Side-chain replacements in a helical minibinder against an Actinomycetota DUF177 domain-containing protein

The binder covered a largely acidic surface of the target, with exposed leucines on a helix at its centre and a pair of arginines on a loop to one side. The target was a DUF177 domain-containing protein from Actinomycetota, and the binder a two-helix design of 67 residues. All structures were computed, and effects on binding were inferred from these models rather than measured.

Target sequence: MARLLAFNAAELLRRPGTERLLDCTLTAAELGLADNRFTPDDAIEVHLRLESLNDGIVVVGSISVPWHGQCRRCLKPLAEVAVCDVDELYQTVVTNPEAFEIVDNQLDLSPMARELALLDAPDSPLCRPDCAGLCPVCGADSNQVLCGCAAPVVASQWAVLDQLKEQLGGNEI

Starting binder sequence: QTYRELKRLYRAFRALLRRIFEEAIREARRNGRPGDARRIDREYDRYMEALEELFERARREHRRRRQ

Computed backbone of the complex, before any changes:
């Protein structure tokens, strides 16, 4: 993994109340984004402010992450930028359960940034919330054309969904 | 539960739902039931909207505490 977002925090921690600005660009590969939503050479823009506390560092700002995919209904290609809001606390002695730990004076922002990118980039995007998708008979884009294909008639149309609902109780998260 | 734990659980559950619904959609298509596939996709939307709403409430509460 690239260490572009890892810093020795000793100097910053020695001077509580000071701040450091971090404005940089790295690739998705350098951040370790190997997910199929990201292209390895895509530029991730990082704009953060690190504010020193007596026993920790507050990290605020934004990370801009390009992502790509297809509408899950009509398969239209999508390419957009997720703007991830950063508001995180790093502590040397963890008293806040939401804080990241600073170990041996090393402040590593990469795991935090990677988690936010994975969170805020869509998994199953739609080109629009009410996308009608493709006709299952002829493949026509139902957002643009009414093809006249006969709608299937299914007497027990909920049977598959009932099976799926039973599967959703799993603890395999 | 901490907000960090909720972020992790949200991602994991989102991924699980996607896998389950995609498999159900593929099975409906294999069985010649494209109407069922469309209905399953619509139900996926409802589950995802509910999940997103729950997570966004947690995100708003976290930001309020950090003010």
């Amino acid at each position: 993994m690239a260490r572009l977002l890892a810093f020795n925090a000793a100097e910053l921690l020695r001077r509580p109340g000071t701040e450091r600005l971090l404005d940089c660009t790295l690739t998705a590969a350098e951040l370790g984004l190997a997910d199929n939503r990201f292209t390895p050479d895509d530029a991730i823009e990082v704009h953060l402010r690190l504010e020193s506390l007596n026993d920790g560092i507050v990290v605020v700002g934004s990370i801009s992450v390009p992502w790509h995919g297809q509408c899950r209904r009509c398969l239209k290609p999508l390419a957009e930028v997720a703007v991830c809001d950063v508001d995180e606390l790093y502590q040397t002695v963890v008293t806040n359960p939401e804080a990241f730990e600073i170990v041996d004076n090393q402040l590593d922002l990469s795991p935090m940034a990677r988690e936010l990118a994975l969170l805020d980039a869509p998994d199953s995007p739609l080109c629009r919330p009410d996308c009608a998708g493709l006709c299952p008979v002829c493949g026509a884009d139902s957002n643009q054309v009414l093809c006249g294909c006969a709608a299937p008639v299914v007497a027990s149309q909920w049977a598959v969904l009932d099976q799926l609902k039973e599967q959703l109780g799993g603890n395999e998260i | 539960q901490t907000y960090r734990e909720l972020k992790r659980l949200y991602r994991a559950f989102r991924a699980l739902l996607r896998r389950i619904f995609e498999e159900a959609i593929r099975e409906a298509r294999r069985n010649g039931r494209p109407g069922d596939a469309r209905r399953i996709d619509r139900e996926y939307d409802r589950y995802m909207e509910a999940l997103e709403e729950l997570f966004e409430r947690a995100r708003r509460e976290h930001r309020r505490r950090r003010q």

Initially, the binder's first helix lay against target Leu118 and Leu119, with salt bridges to Glu88 and Asp123 on either side. Its second helix paired with target Arg72, Arg73, Asp85, Asp87 and Asp120. This design served as the first lead, and each variant was built on and compared with the current lead.

(1) The variant carrying I20F and R33Q ranked about level with the starting design, which remained the current lead. Neither position held a steady target contact before or after replacement. The binder shifted and formed new contacts, including a salt bridge from its Arg18 to target Asp123, without net predicted benefit.

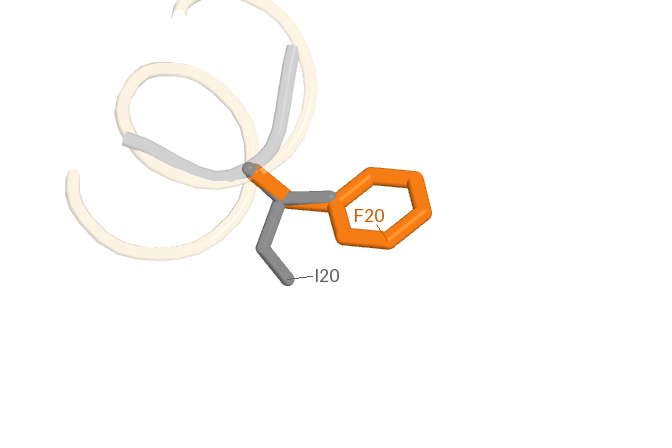
I20F, with the old binder laid onto the new pose and no target residue close enough to draw; close-ups show old side chains in gray, new ones in orange and target residues in blue. Here and below, any dashes link polar atoms that lie close in one sampled model; the discussion ignores those that don't recur across predictions.

(2) R4M with R18E had a strongly negative predicted effect. Binder Arg4 had packed against target Glu98 and Phe100 and hydrogen-bonded to the Ala99 backbone, while binder Arg18 grazed Asp123. The variant could not be placed reliably. Removing a positive charge from one acidic region and adding a negative charge beside another may both have contributed.

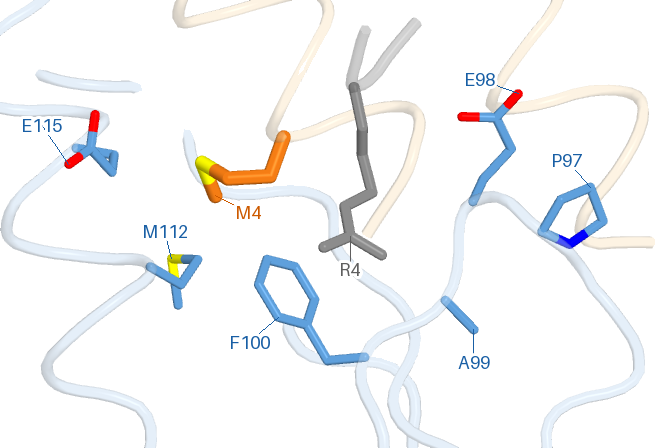
R4M near target Glu98, Ala99, Phe100 and Glu115.

(3) Predicted affinity was essentially unchanged by A15K and L17V, and neither was kept. Lysine at binder position 15 only brushed target Asp123, as alanine had, so the added charge found no salt bridge. Position 17 made no lasting contact with either side chain.

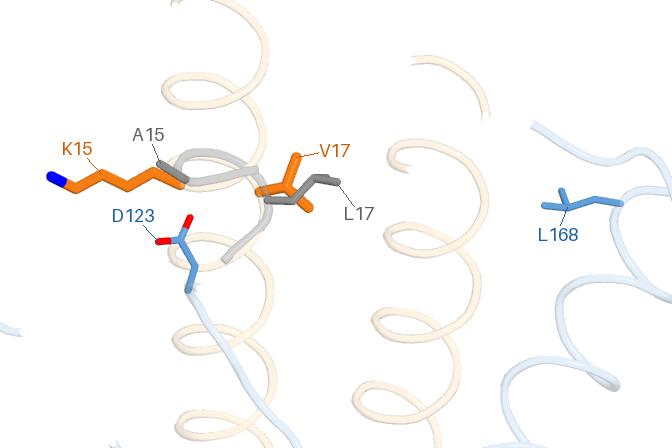
A15K and L17V with target Asp123 and Leu168.

(4) Combining K7R, R33S and Y44H gave a variant expected to be a much stronger binder, and it became the current lead. Binder Lys7 had paired with target Glu88; arginine reached both Glu88 and Glu115 while still lying against Leu119. Its broad guanidinium group plausibly suited the two carboxylates. However, binder His44 gave up the tyrosine's packing on target Arg72, position 33 stayed off the interface, and the pose moved, so the gain could not be assigned to one replacement.

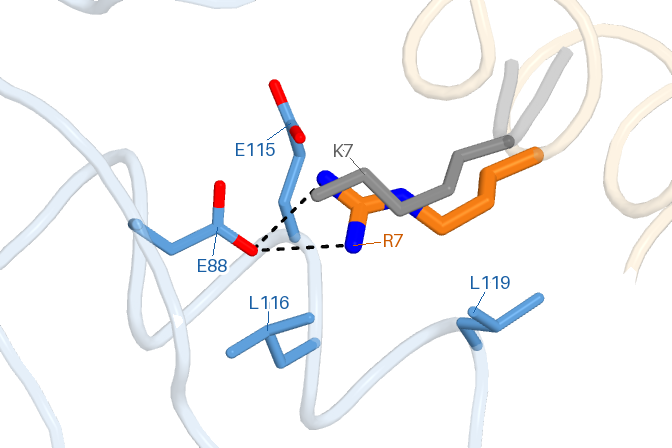
K7R among target Glu88, Glu115, Leu116 and Leu119.

(5) D36A and M48L were predicted to be roughly neutral and were not retained. Binder Asp36 had only skimmed target Gln157 and Trp158. Leucine at position 48 loosened the methionine's packing against target Arg72, a contact that was apparently dispensable here.

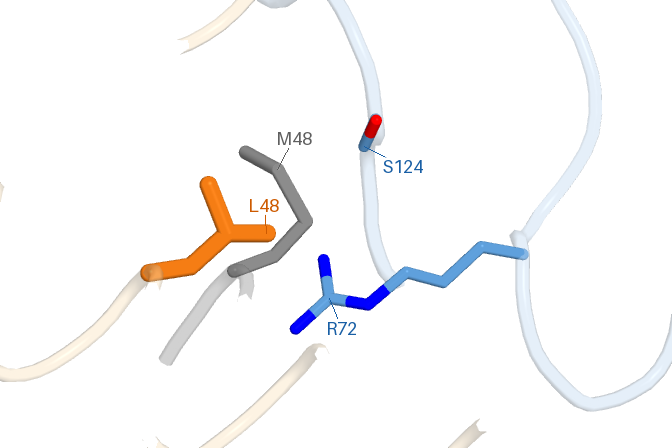
M48L beside target Arg72 and Ser124.

(6) Together, R38K, R42E and R66A were expected to hurt binding. Binder Arg38 had rested on target Pro136 and hydrogen-bonded to the Cys135 backbone, whereas lysine bonded to Ala132 instead. Position 42 lost a faint contact with Pro136, and alanine at 66 removed the salt bridge to target Asp87. Losses at both ends of the second helix may have added up.

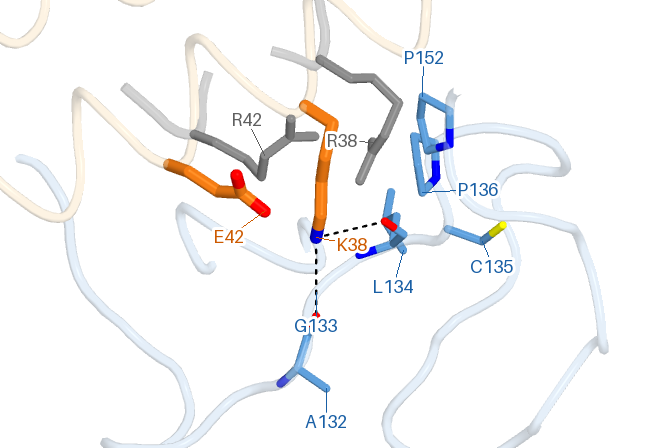
R38K and R42E near target Ala132, Cys135 and Pro136.

(7) The pair R18L and E49A ranked better and was carried forward as the current lead. Binder Leu18 gave up the arginine's hydrogen bond to the target Asp123 backbone, and Ala49 gave up a salt bridge to target Arg73. The only contact gained elsewhere was packing of binder Asp45 against target Arg72. These changes did not readily explain the improvement.

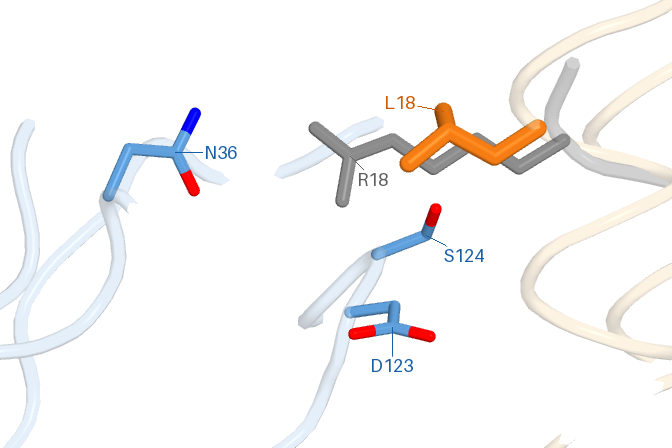
R18L near target Asn36, Asp123 and Ser124.

(8) With R11L and Y47R, predicted affinity was much lower. Binder Leu11 packed on target Leu118 and Leu119 as arginine had, while Arg47 lost the tyrosine's light contact with target Leu161. The binder moved, breaking its Arg4 salt bridge to target Glu115 and its Arg38 hydrogen bond to Pro136. Placing a charge at an aromatic position may have disturbed the fit, although neither replacement was tested alone.

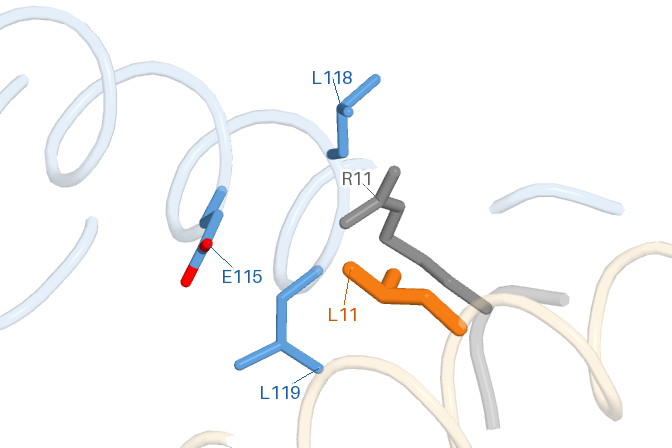
R11L against target Glu115, Leu118 and Leu119.

(9) I40V plus R42D ranked far worse than the current lead. Both gained contacts: binder Val40 with target Trp158 and Leu161, and binder Asp42 through a salt bridge to target Arg73. Yet the pose changed, and binder Arg14, Arg38 and Asp45 lost contacts with target Leu119, Pro136 and Arg72, respectively. The new interactions seemed a poor exchange for the established ones.

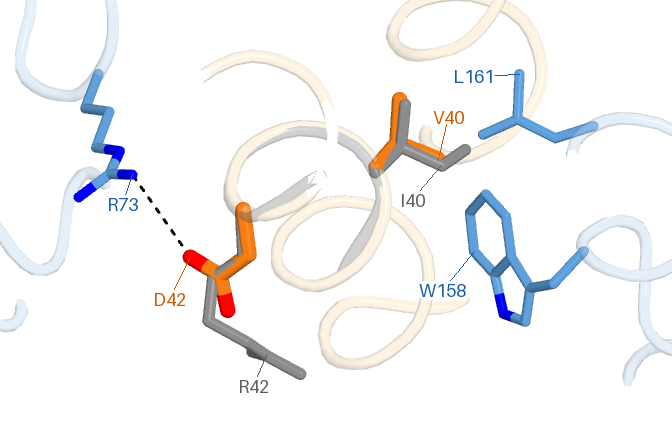
I40V and R42D with target Arg73, Trp158 and Leu161, the old binder laid onto the new pose.

(10) R14Q and E52T were expected to weaken binding severely, and no dependable complex was obtained. Despite lying near target Arg37, binder Arg14 had donated hydrogen bonds to the backbones of target Leu118, Leu119 and Ala121 and paired with Asp123. Shorter, neutral glutamine was unlikely to reproduce this network. Threonine also removed the charge through which binder Glu52 paired with target Arg72.

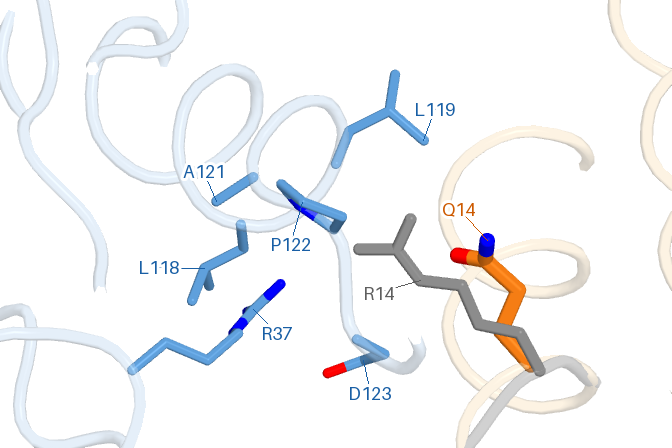
R14Q near target Arg37, Leu118, Leu119, Ala121 and Asp123.

(11) R39A and L54F made no appreciable difference to predicted affinity, and the current lead stood. Binder position 39 had no regular partner in either form, and position 54 lost only a marginal contact with target Ile173. Both appeared peripheral to recognition.

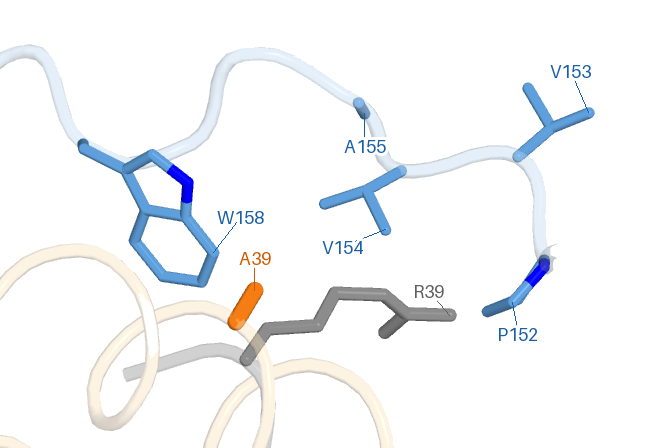
R39A near target Pro152 to Ala155 and Trp158.

(12) The predicted effect of I40R, E43Y and R63W was strongly negative, leaving the binder's placement uncertain. Of the three binder residues, only Arg63 had made a steady contact, a salt bridge to target Asp85 that tryptophan could not form. Introducing a charge at Ile40 might also have disrupted packing within the binder.

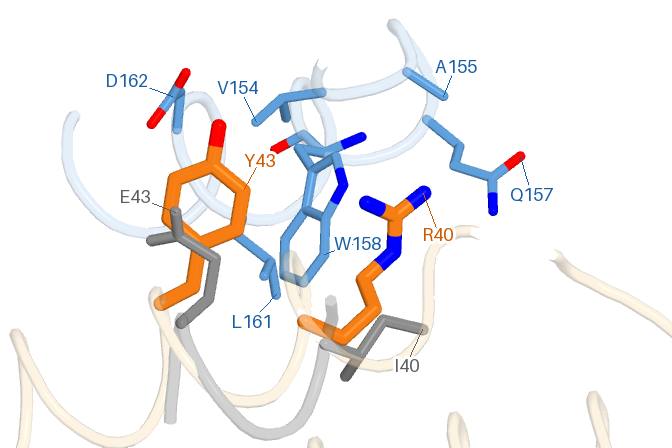
I40R and E43Y near target Gln157, Trp158, Leu161 and Asp162, the variant laid onto the earlier design's pose.

(13) The variant with F13N, L51I and E52L was expected to be a far weaker binder. Binder Asn13 lost the phenylalanine's hydrophobic contact with target Leu168, and Leu52 lost the salt bridge to target Arg72; position 51 stayed out of contact. The binder shifted, and new salt bridges from its Asp41 to target Arg72 and Arg73 apparently failed to compensate.

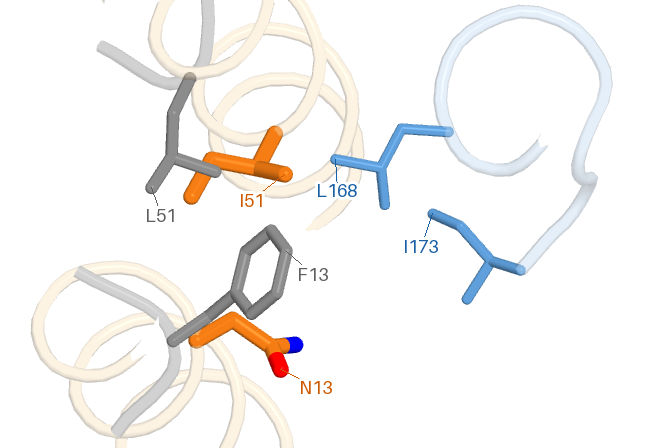
F13N and L51I with target Leu168 and Ile173.

(14) R11I and P34A were expected to help, and this variant became the current lead. Binder Ile11 kept the packing on target Leu118 and Leu119 and added Glu115, while binder Arg7, Arg8 and Leu18 gained packing on target Leu116, Glu115 and Asp123. A compact, branched side chain may have let the helices sit closer. Ala34 made no steady contact but could have affected the start of the second helix. Leucine at 11 had ranked far worse alongside Y47R, so hydrophobicity there was no guarantee of improvement.

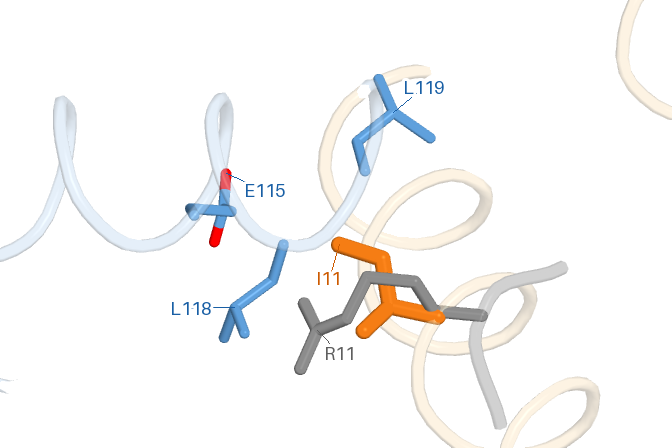
R11I against target Glu115, Leu118 and Leu119.

(15) Predicted affinity was far lower after R29Y and E52Q. Binder position 29 remained off the interface, while glutamine at 52, similar to glutamate in size but uncharged, lost the salt bridge to target Arg72. The pose shifted and the first helix shed contacts. All three replacements of Glu52 had accompanied large predicted losses, suggesting a need for its charge, though none was isolated.

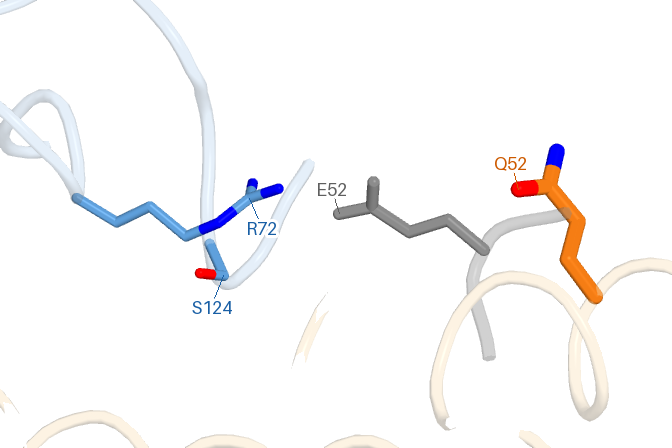
E52Q beside target Arg72 and Ser124.

(16) R14Y, R42H and R63K together ranked much worse and yielded no trustworthy pose. Binder Arg42 had no steady contact in the current lead, and lysine preserved the charge with which Arg63 met target Asp85. Tyrosine, like glutamine, lacked the charge and multiple hydrogen-bond donors of binder Arg14, making that replacement the likeliest cause.

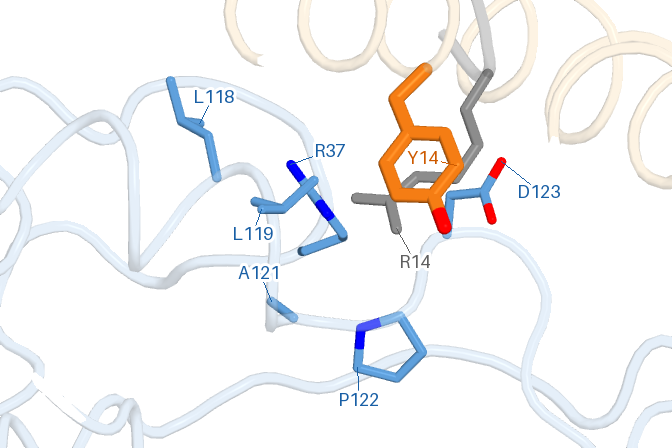
R14Y near target Arg37, Leu118, Leu119, Ala121 and Asp123.

(17) R29Y paired with H62Y was expected to hurt considerably, and the complex could not be modelled with confidence. Binder Arg29 had no steady target partner, and His62 only grazed target Glu98. The contacts offered no explanation for so large an effect.

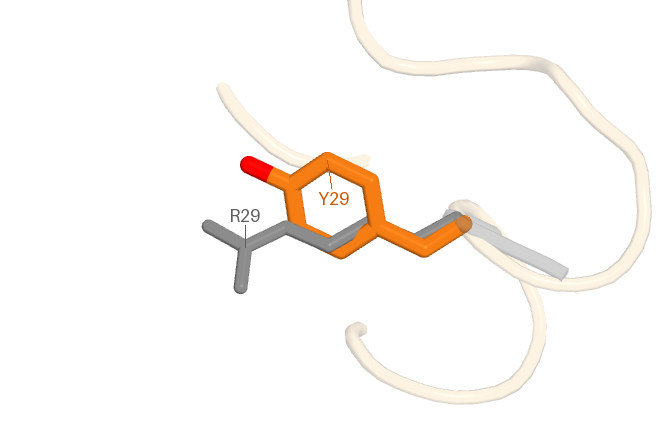
R29Y, with the variant laid onto the earlier design's pose and no target residue close enough to draw.

(18) For E22L, D45E and H62Y, predicted affinity was again much lower, with no reliable binding position. Binder Asp45 had packed against and formed salt bridges with both target Arg72 and Arg73, a geometry that the longer glutamate may have spoiled. Binder Glu22 had no steady contact, but H62Y was shared with the preceding variant and could also have been responsible.

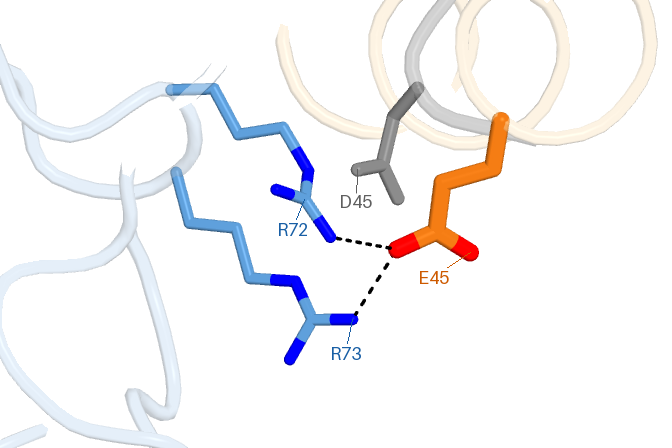
D45E facing target Arg72 and Arg73.

(19) F13E with R29Y had a large negative predicted effect, and the binder's position was unresolved. Neither binder residue steadily touched the target in the current lead. Both polar replacements of Phe13 had come with large predicted losses, perhaps because its ring supported the binder's fold, but so had every variant containing R29Y.

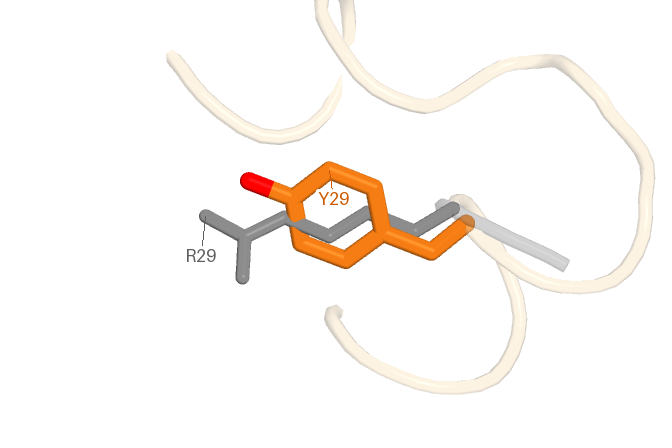
R29Y, shown on the earlier design's pose with no target residue near enough to draw.

The best design overall was variant 14, which combined K7R, R11I, R18L, R33S, P34A, Y44H and E49A. It ranked far better than the starting design, and its interface was predicted with confidence.

Final binder sequence: QTYRELRRLYIAFRALLLRIFEEAIREARRNGSAGDARRIDREHDRYMAALEELFERARREHRRRRQ

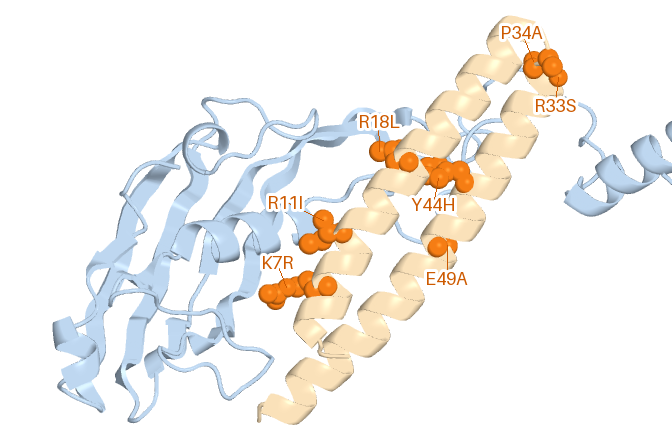
The final complex, with the target in pale blue, the binder in pale orange and side chains differing from the start as orange spheres.

The predictions favored a small hydrophobic centre surrounded by matched charges. Binder Tyr10, Ile11 and Phe55 covered target Leu119, with Ile11 also reaching Leu118. On one side, binder Arg7 spanned target Glu88 and Glu115, Arg8 paired with Glu115, and Arg4 held the Glu98 to Phe100 loop. On the other, binder Arg14 engaged three backbone carbonyls and Asp123. Along the second helix, the models favored acidic residues, Asp45 and Glu52, opposite target Arg72 and Arg73, arginines at 59, 63 and 66 opposite target Asp120, Asp85 and Asp87, and Arg38 against target Pro136.

Since replacements were always made in groups, the cautions were provisional. The predictions argued against removing the charge at binder positions 4, 14 or 52, lengthening Asp45, making position 42 acidic or position 13 polar, and placing arginine at 40 or 47 or tyrosine at 29 or 62. They favored preserving the central contacts over adding peripheral salt bridges at their expense.